# A minibinder interface on shikimate kinase

The surface covered by the binder on shikimate kinase from the Patescibacteria group was a mixture of helix, strand and loop, with hydrophobic side chains lying among charged ones. The binder was a helical protein of 75 residues.

Target sequence: MDKRVLIIGPSGSGKTRISAELRKQEINAVDADLIPRLSGWFNKDGKEVKYPEDADKEFLDNHEFLWNKEILKNYLENQNEIYFFGLSGNVFDVIDLFDKTYFLKVDPEVLAKNLRHALRGNPMGKTDYQLENALKYAEEIEQKAKELGINIIDATDKSPEDIFEKIKQ

Starting binder sequence: MKSKKELFEEYFGTEGMAYDWVMSFADYLTAQKNKADIQELIDFQYENAQNNGYSKKEAELIVDYAVEIFKEENS

A model of the two together, with the target as the first chain:
Amino acid sequence: MDKRVLIIGPSGSGKTRISAELRKQEINAVDADLIPRLSGWFNKDGKEVKYPEDADKEFLDNHEFLWNKEILKNYLENQNEIYFFGLSGNVFDVIDLFDKTYFLKVDPEVLAKNLRHALRGNPMGKTDYQLENALKYAEEIEQKAKELGINIIDATDKSPEDIFEKIKQ
Amino acid sequence: MKSKKELFEEYFGTEGMAYDWVMSFADYLTAQKNKADIQELIDFQYENAQNNGYSKKEAELIVDYAVEIFKEENS
Repeated sequence: MDKRVLIIGPSGSGKTRISAELRKQEINAVDADLIPRLSGWFNKDGKEVKYPEDADKEFLDNHEFLWNKEILKNYLENQNEIYFFGLSGNVFDVIDLFDKTYFLKVDPEVLAKNLRHALRGNPMGKTDYQLENALKYAEEIEQKAKELGINIIDATDKSPEDIFEKIKQ
Repeated sequence: MKSKKELFEEYFGTEGMAYDWVMSFADYLTAQKNKADIQELIDFQYENAQNNGYSKKEAELIVDYAVEIFKEENS
């Protein structure tokens, strides 16, 4: 019935891993981060900039990671059924392009573990500031999702199959 | 000479978000191999990884390993 489903969640919530596992099962699940030119970093004047190698507080406070709405609309065009996993600073502005939206919630302790750069795997948790910022942002987007009535899915220690059963309803 | 897998694993290990990116991108390339310009997708992913906070060196480790997987699985 619903054909275009948006699944949002903070860094560390499993979006990349879950979408990849669903694709192996021949489900049309897409990781927004892999779509060419969909996303970029923009300054306050709306000009695109390159993400600096060692982004600090000043950069992060003055730039946004945004999706290009036109590219997103074109990508969704002619999709029969799609499960679109991603997050951006303007994600709540594009909810209307989807039939349903879900938020992946992970318990804060598990999220903090996933965000640590202990294996140098999470680029947004290389410093204490980046980790603190990511955890705070996760709380903010969850609160915004609740205010908008977006369905919350408990993704703490859940398999991709368990999560898919909740989103395909 | 070290493989792309060995270079990646020495830096990132065998699990974590970077590894998930490698596997996801390799699977994405396989899905696109008869539909799109593969080299163009590969070239874009170096920039894309950097936009997601990876350094240039990290982006190279990720994308190069994913391409190695893709080529091995689709040879």

All structures and outcomes described here were computed, and none was tested in the laboratory. Each mutant was made from, and compared with, the best design available at that point, termed the baseline.

## Contacts around target Leu34 and Gly121

Predicted affinity after F25S stood about level with that of the baseline, which was retained. Phe25, in binder helix 2, had rested against target Leu34, whereas serine only grazed it. Elsewhere, binder Asn48 gained a hydrogen bond to the backbone of that leucine, and the backbone of binder Tyr11 lost one to target Arg120. The aromatic ring appeared dispensable in this setting, or its loss was compensated.

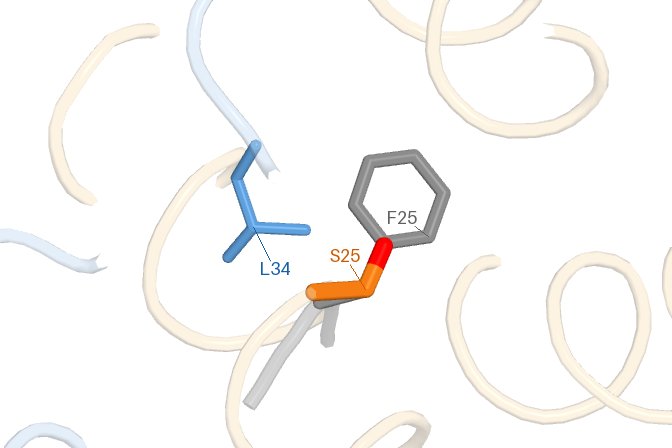
F25S beside target Leu34, with the old side chain in gray, the new one in orange and the target in blue. Only one of the repeated predictions is pictured each time, with dashes for its possible hydrogen bonds; the description keeps to bonds found in a majority of the models.

Upon F25I+N51H+G53A, the complex was predicted to form less readily, and the mutations were set aside. In the baseline, binder Phe25 had contacted target Leu34, the backbone of Asn51 in binder helix 3 had hydrogen-bonded to target Trp41, and binder loop residue Gly53 had brushed target Tyr51, Pro123 and Lys126. The mutant could not be placed reliably on the target, so the loss could not be traced to a particular mutation or contact.

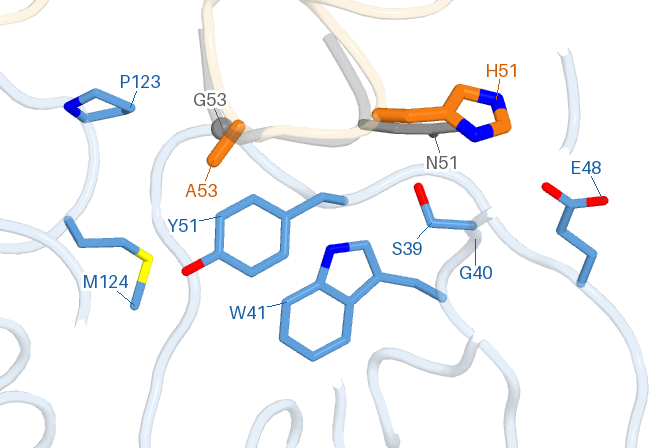
N51H+G53A with target Ser39, Gly40, Trp41, Tyr51 and Pro123.

The Y54F mutant was expected to bind about as well as the baseline and was not adopted. Tyr54, in a binder loop, had hydrogen-bonded to the backbone of target Gly121 and leaned on target Pro123. Phenylalanine, which lacks the hydroxyl, kept no lasting contact, suggesting that these interactions contributed little overall.

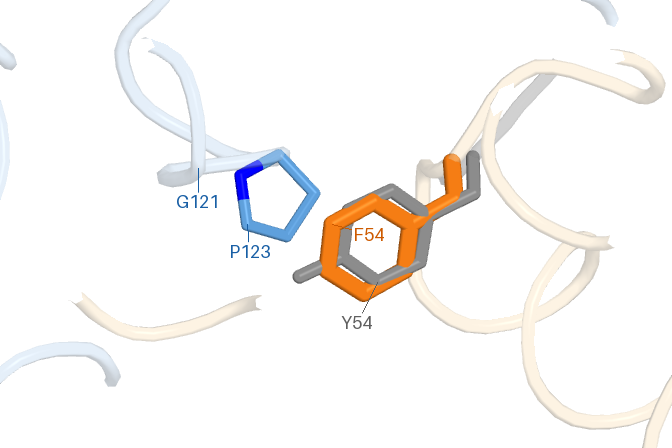
Y54F near target Gly121 and Pro123.

## The target segment around Asp33 and the flanking arginines

The N48S mutation helped predicted binding and entered the baseline. Serine at this position in binder helix 3 preserved the hydrogen bond that asparagine had made to the backbone of target Asp33. Binder Phe44 gained contact with target Leu34 and Ile35, so the shorter side chain may have let the helix settle closer. The improvement came although binder Glu47 approached the like-charged target Glu48 and binder Tyr11 lost its backbone bond to target Arg120.

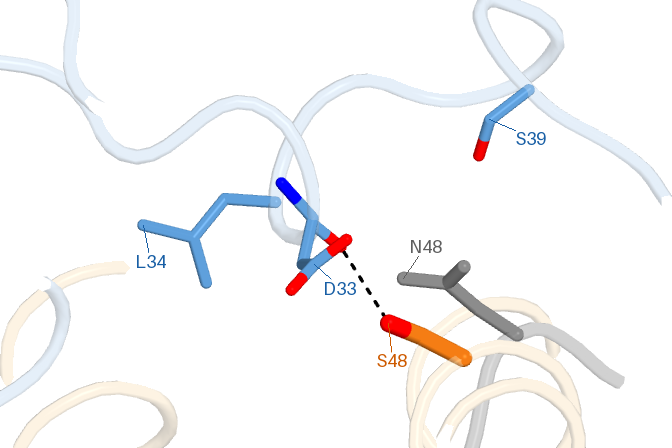
N48S with target Asp33, Leu34 and Ser39.

The next mutation, D20G, greatly weakened predicted binding and was rejected. Asp20, in binder helix 2, had lain against target Arg17, and no dependable bound arrangement emerged with glycine. Removing a negative charge beside an arginine was one plausible cause, and the tendency of glycine to destabilize helices was another.

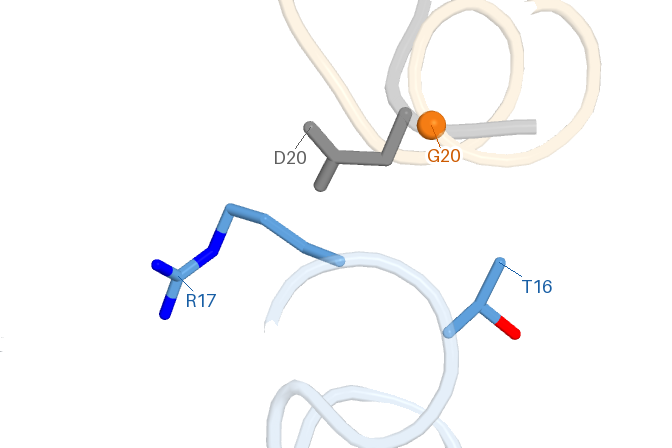
D20G beside target Thr16 and Arg17.

Computed affinity after E58Q remained close to that of the baseline, which stayed unchanged. Glu58, in binder helix 4, had only skimmed target Arg120 and Gly121 in this background. Glutamine formed a hydrogen bond to the backbone of that arginine, and binder Trp21 gained contact with target Thr16, but these additions brought no evident benefit.

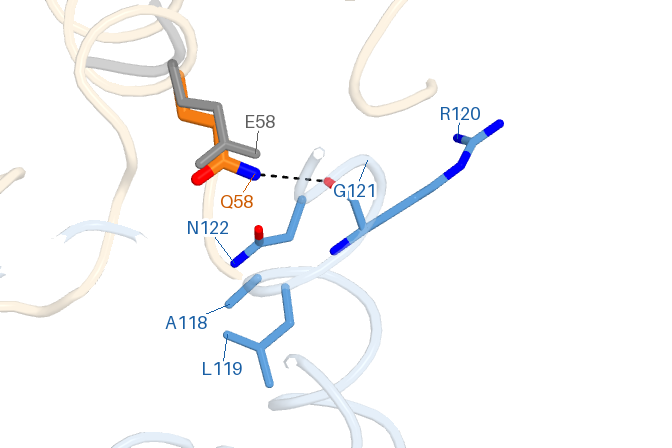
E58Q alongside the target stretch from Ala118 to Asn122.

Upon F44S, the modelled complex formed more readily, and the mutation was carried forward with N48S. Phe44, in binder helix 3, had covered target Leu34, Ile35 and Pro36, of which serine retained only the proline. In helix 2, however, the backbone of binder Ser24 gained a hydrogen bond to target Arg23, and binder Tyr28 came against target Arg23 and Val30. Removing the bulky ring may have allowed the neighbouring helix to seat better.

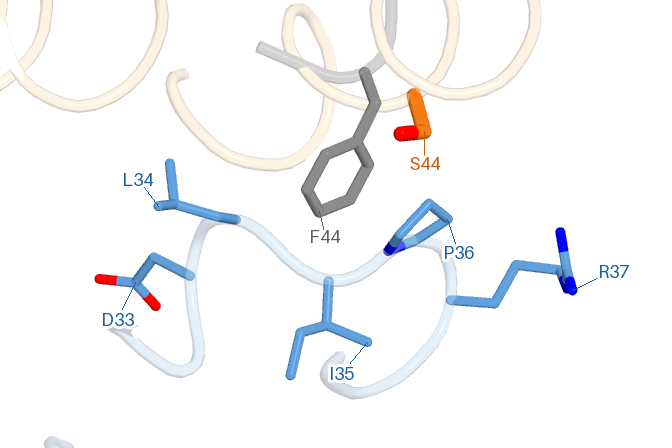
F44S against the target segment from Asp33 to Arg37.

## Binder helix 2 and its neighbours

The F12V+A18L+N52S mutant was predicted to bind far less avidly than the baseline and was discarded. These binder positions, in helices 1, 2 and 3 respectively, made only glancing contacts before and after. Position 12 shifted from target Gly121 to Arg120, position 18 shifted from target Arg120 to Ala118, and position 52 stayed near target Asp33 while leaving Pro123 and Met124. Elsewhere, binder Met17 exchanged target Asn122 for Ala118, binder Tyr28 lost target Val30, and binder Gln45 lost target Leu34. This suggested a wider disturbance of the interface, which could not be assigned to any single mutation.

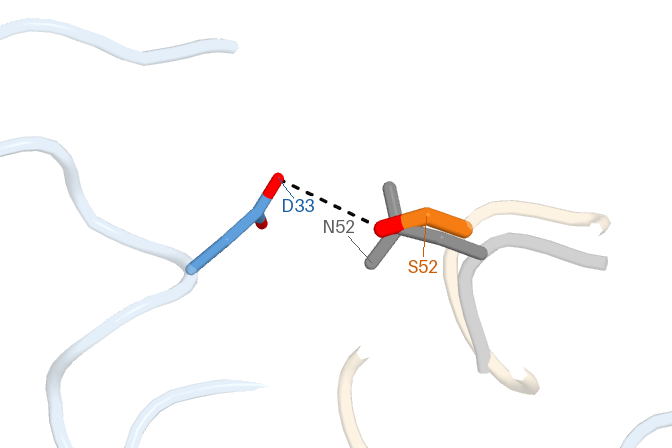
N52S near target Asp33.

The D20N mutation hurt modelled binding, so aspartate was kept. In the current baseline, binder Asp20 formed a salt bridge with target Arg120, whereas asparagine made only marginal contact with target Thr16 and Arg17. Binder Met17 again moved from target Asn122 to Ala118, binder Tyr54 left target Pro123, and binder Glu58 lost a salt bridge with target Lys126. Since asparagine is similar in size but neutral, this result and that of D20G together pointed to a role for the negative charge.

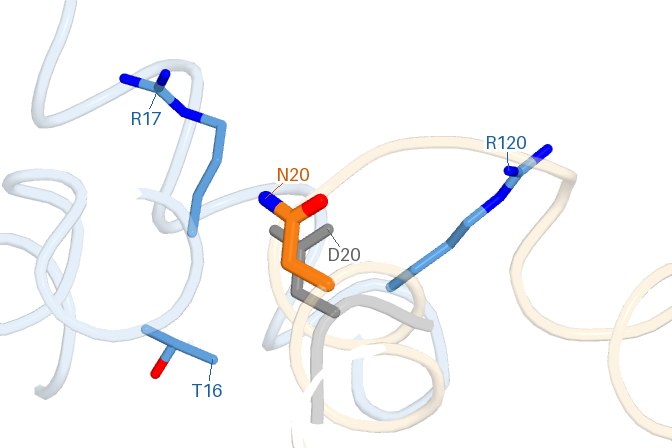
D20N with target Thr16, Arg17 and Arg120.

The combination M17W+D27Y+E58Q strengthened predicted binding, and all three mutations joined the baseline. In binder helix 2, Met17 had made a backbone-to-backbone hydrogen bond with target Arg120 and touched target Asn122. Tryptophan instead hydrogen-bonded to target Thr16 and lay against both it and target Ala118. Further along the helix, the salt bridge from binder Asp27 to target Arg23 gave way to a tyrosine spread across target Ala20, Arg23 and Lys24. Binder position 58 lost its salt bridge with target Lys126 and merely brushed target Arg120. Aromatic rings suit small side chains and the aliphatic stems of basic ones, which may explain the gain, although the individual contributions were not separated.

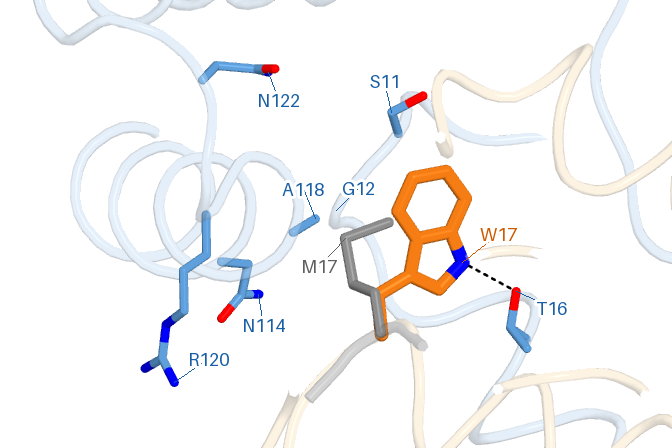
M17W among target residues including Thr16, Ala118, Arg120 and Asn122.

## Along the face of binder helices 2 and 3

Predicted affinity after D20Q+F25M+S48K stood far below that of the baseline, and the mutant was dropped. Binder Gln20 kept the aspartate's contact with target Arg17 but not with Thr16, while binder Met25 still met target Leu34. Binder Lys48 replaced the serine's bond to the backbone of target Asp33 with bonds to target Ser39 and the Ile35 backbone. Binder Trp21 and Gln45 gained interactions with target Leu34, but binder Trp17 lost its bond to target Thr16, and binder Tyr28 lost its contact with target Val30 and its bond to target Tyr75. Both the missing charge at binder position 20 and the longer side chain at 48 were plausible causes, given the earlier mutants.

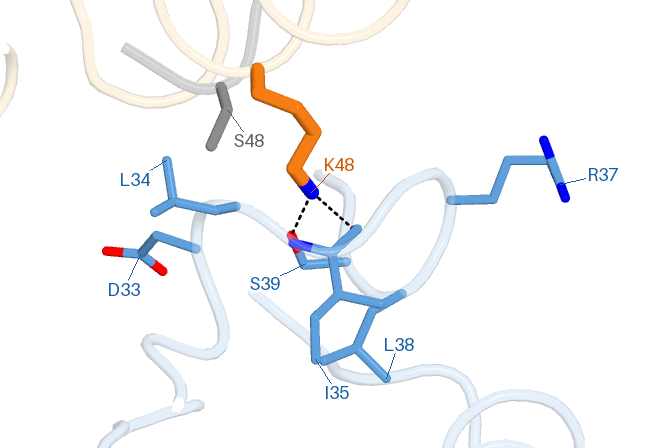
S48K with target Asp33, Leu34, Ile35 and Ser39.

Upon A31Q, the complex was computed to form less readily, and alanine was retained. Ala31, in binder helix 2, had scarcely reached target Arg23. Glutamine pressed against that arginine and hydrogen-bonded to its backbone, while binder Tyr27 lost contact with target Ala20. The larger residue may have displaced the tyrosine one turn away, at a cost that the new bond did not repay.

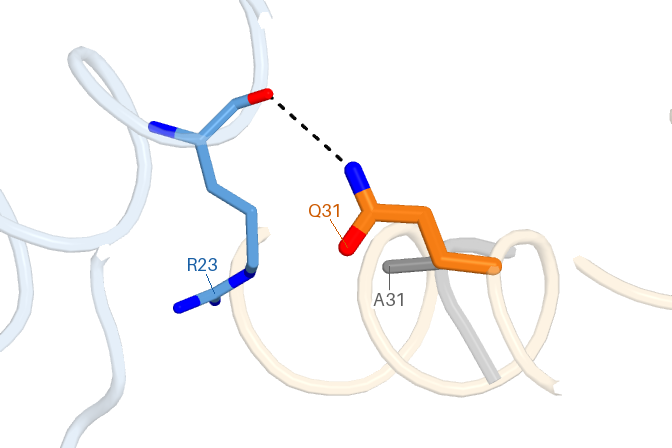
A31Q beside target Arg23.

The Q45V mutant was expected to bind much less avidly than the baseline and was not kept. Gln45, in binder helix 3, had hydrogen-bonded to the backbone of target Asp33 and lain along target Leu34. Valine, short and without a polar group, kept only a faint contact with the leucine. Binder Trp17 also lost its bond to target Thr16, and binder Tyr27 and Tyr28 parted from target Ala20 and Val30, respectively. The glutamine therefore seemed to help position both helices on the target.

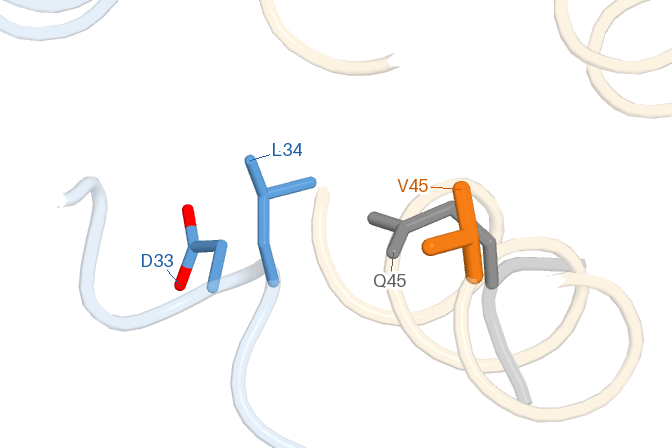
Q45V with target Asp33 and Leu34.

The Y27A mutation severely hurt predicted binding, and tyrosine stayed in the baseline. Binder Tyr27 had spanned target Ala20, Arg23 and Lys24, whereas alanine only just reached the arginine. The adjacent binder Tyr28 also lost its hydrogen bond to target Tyr75. This single substitution supported the inference that the ring's coverage of the target helix mattered.

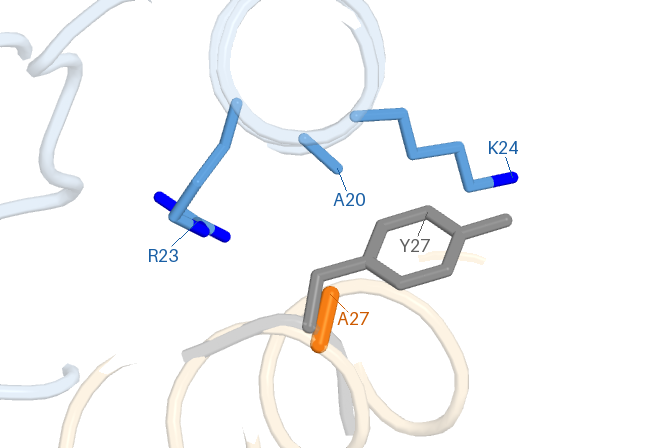
Y27A facing target Ala20, Arg23 and Lys24.

As for E40I, it weakened modelled binding and was rejected. Glu40, in binder helix 3, had formed a salt bridge with Arg37 in a target loop, while isoleucine found no stable partner on the target. Loss of the charge pair was the simplest explanation.

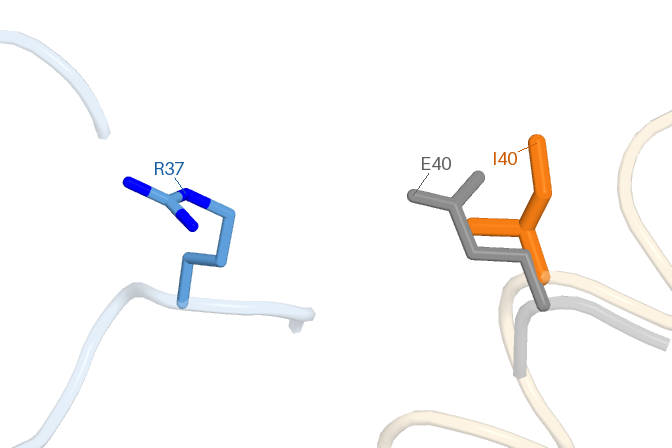
E40I near target Arg37.

## The interface as a whole

The best design overall carried M17W+D27Y+F44S+N48S+E58Q. Its predicted binding was far better than that of the starting design, and its interface was modelled with confidence.

Final binder sequence: MKSKKELFEEYFGTEGWAYDWVMSFAYYLTAQKNKADIQELIDSQYESAQNNGYSKKQAELIVDYAVEIFKEENS

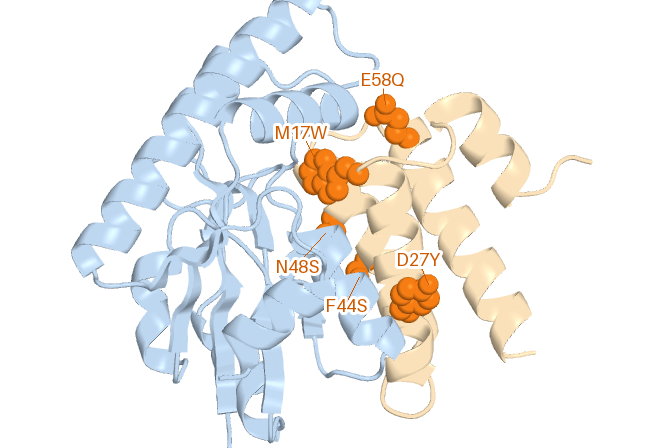
The whole final complex, with the target in pale blue, the binder in pale orange and the side chains that differ from the start as orange spheres.

The predictions favored an interface carried mainly by binder helices 2 and 3. On helix 2, they favored aspartate at position 20, beside target Thr16 and Arg17, and tyrosine at 27, across target Ala20, Arg23 and Lys24, with a small residue at 31. Binder Trp17 and Tyr28 extended this face toward target Ala118 and toward target Val30 and Tyr75, respectively, although neither was tested alone. On helix 3, the preferred residues were glutamine at 45 and serine at 48, both bonded to the backbone of target Asp33, a small side chain at 44 against target Pro36, and glutamate at 40 opposite target Arg37.

Binder positions 25, 54 and 58 tolerated the single substitutions tried. The predictions argued against neutralizing binder positions 20 or 40, shortening 27 or 45, and placing bulk at 31, 44 or possibly 48. Added local contacts did not by themselves improve predicted binding, which appeared to depend more on how well the two helices sat on the target together.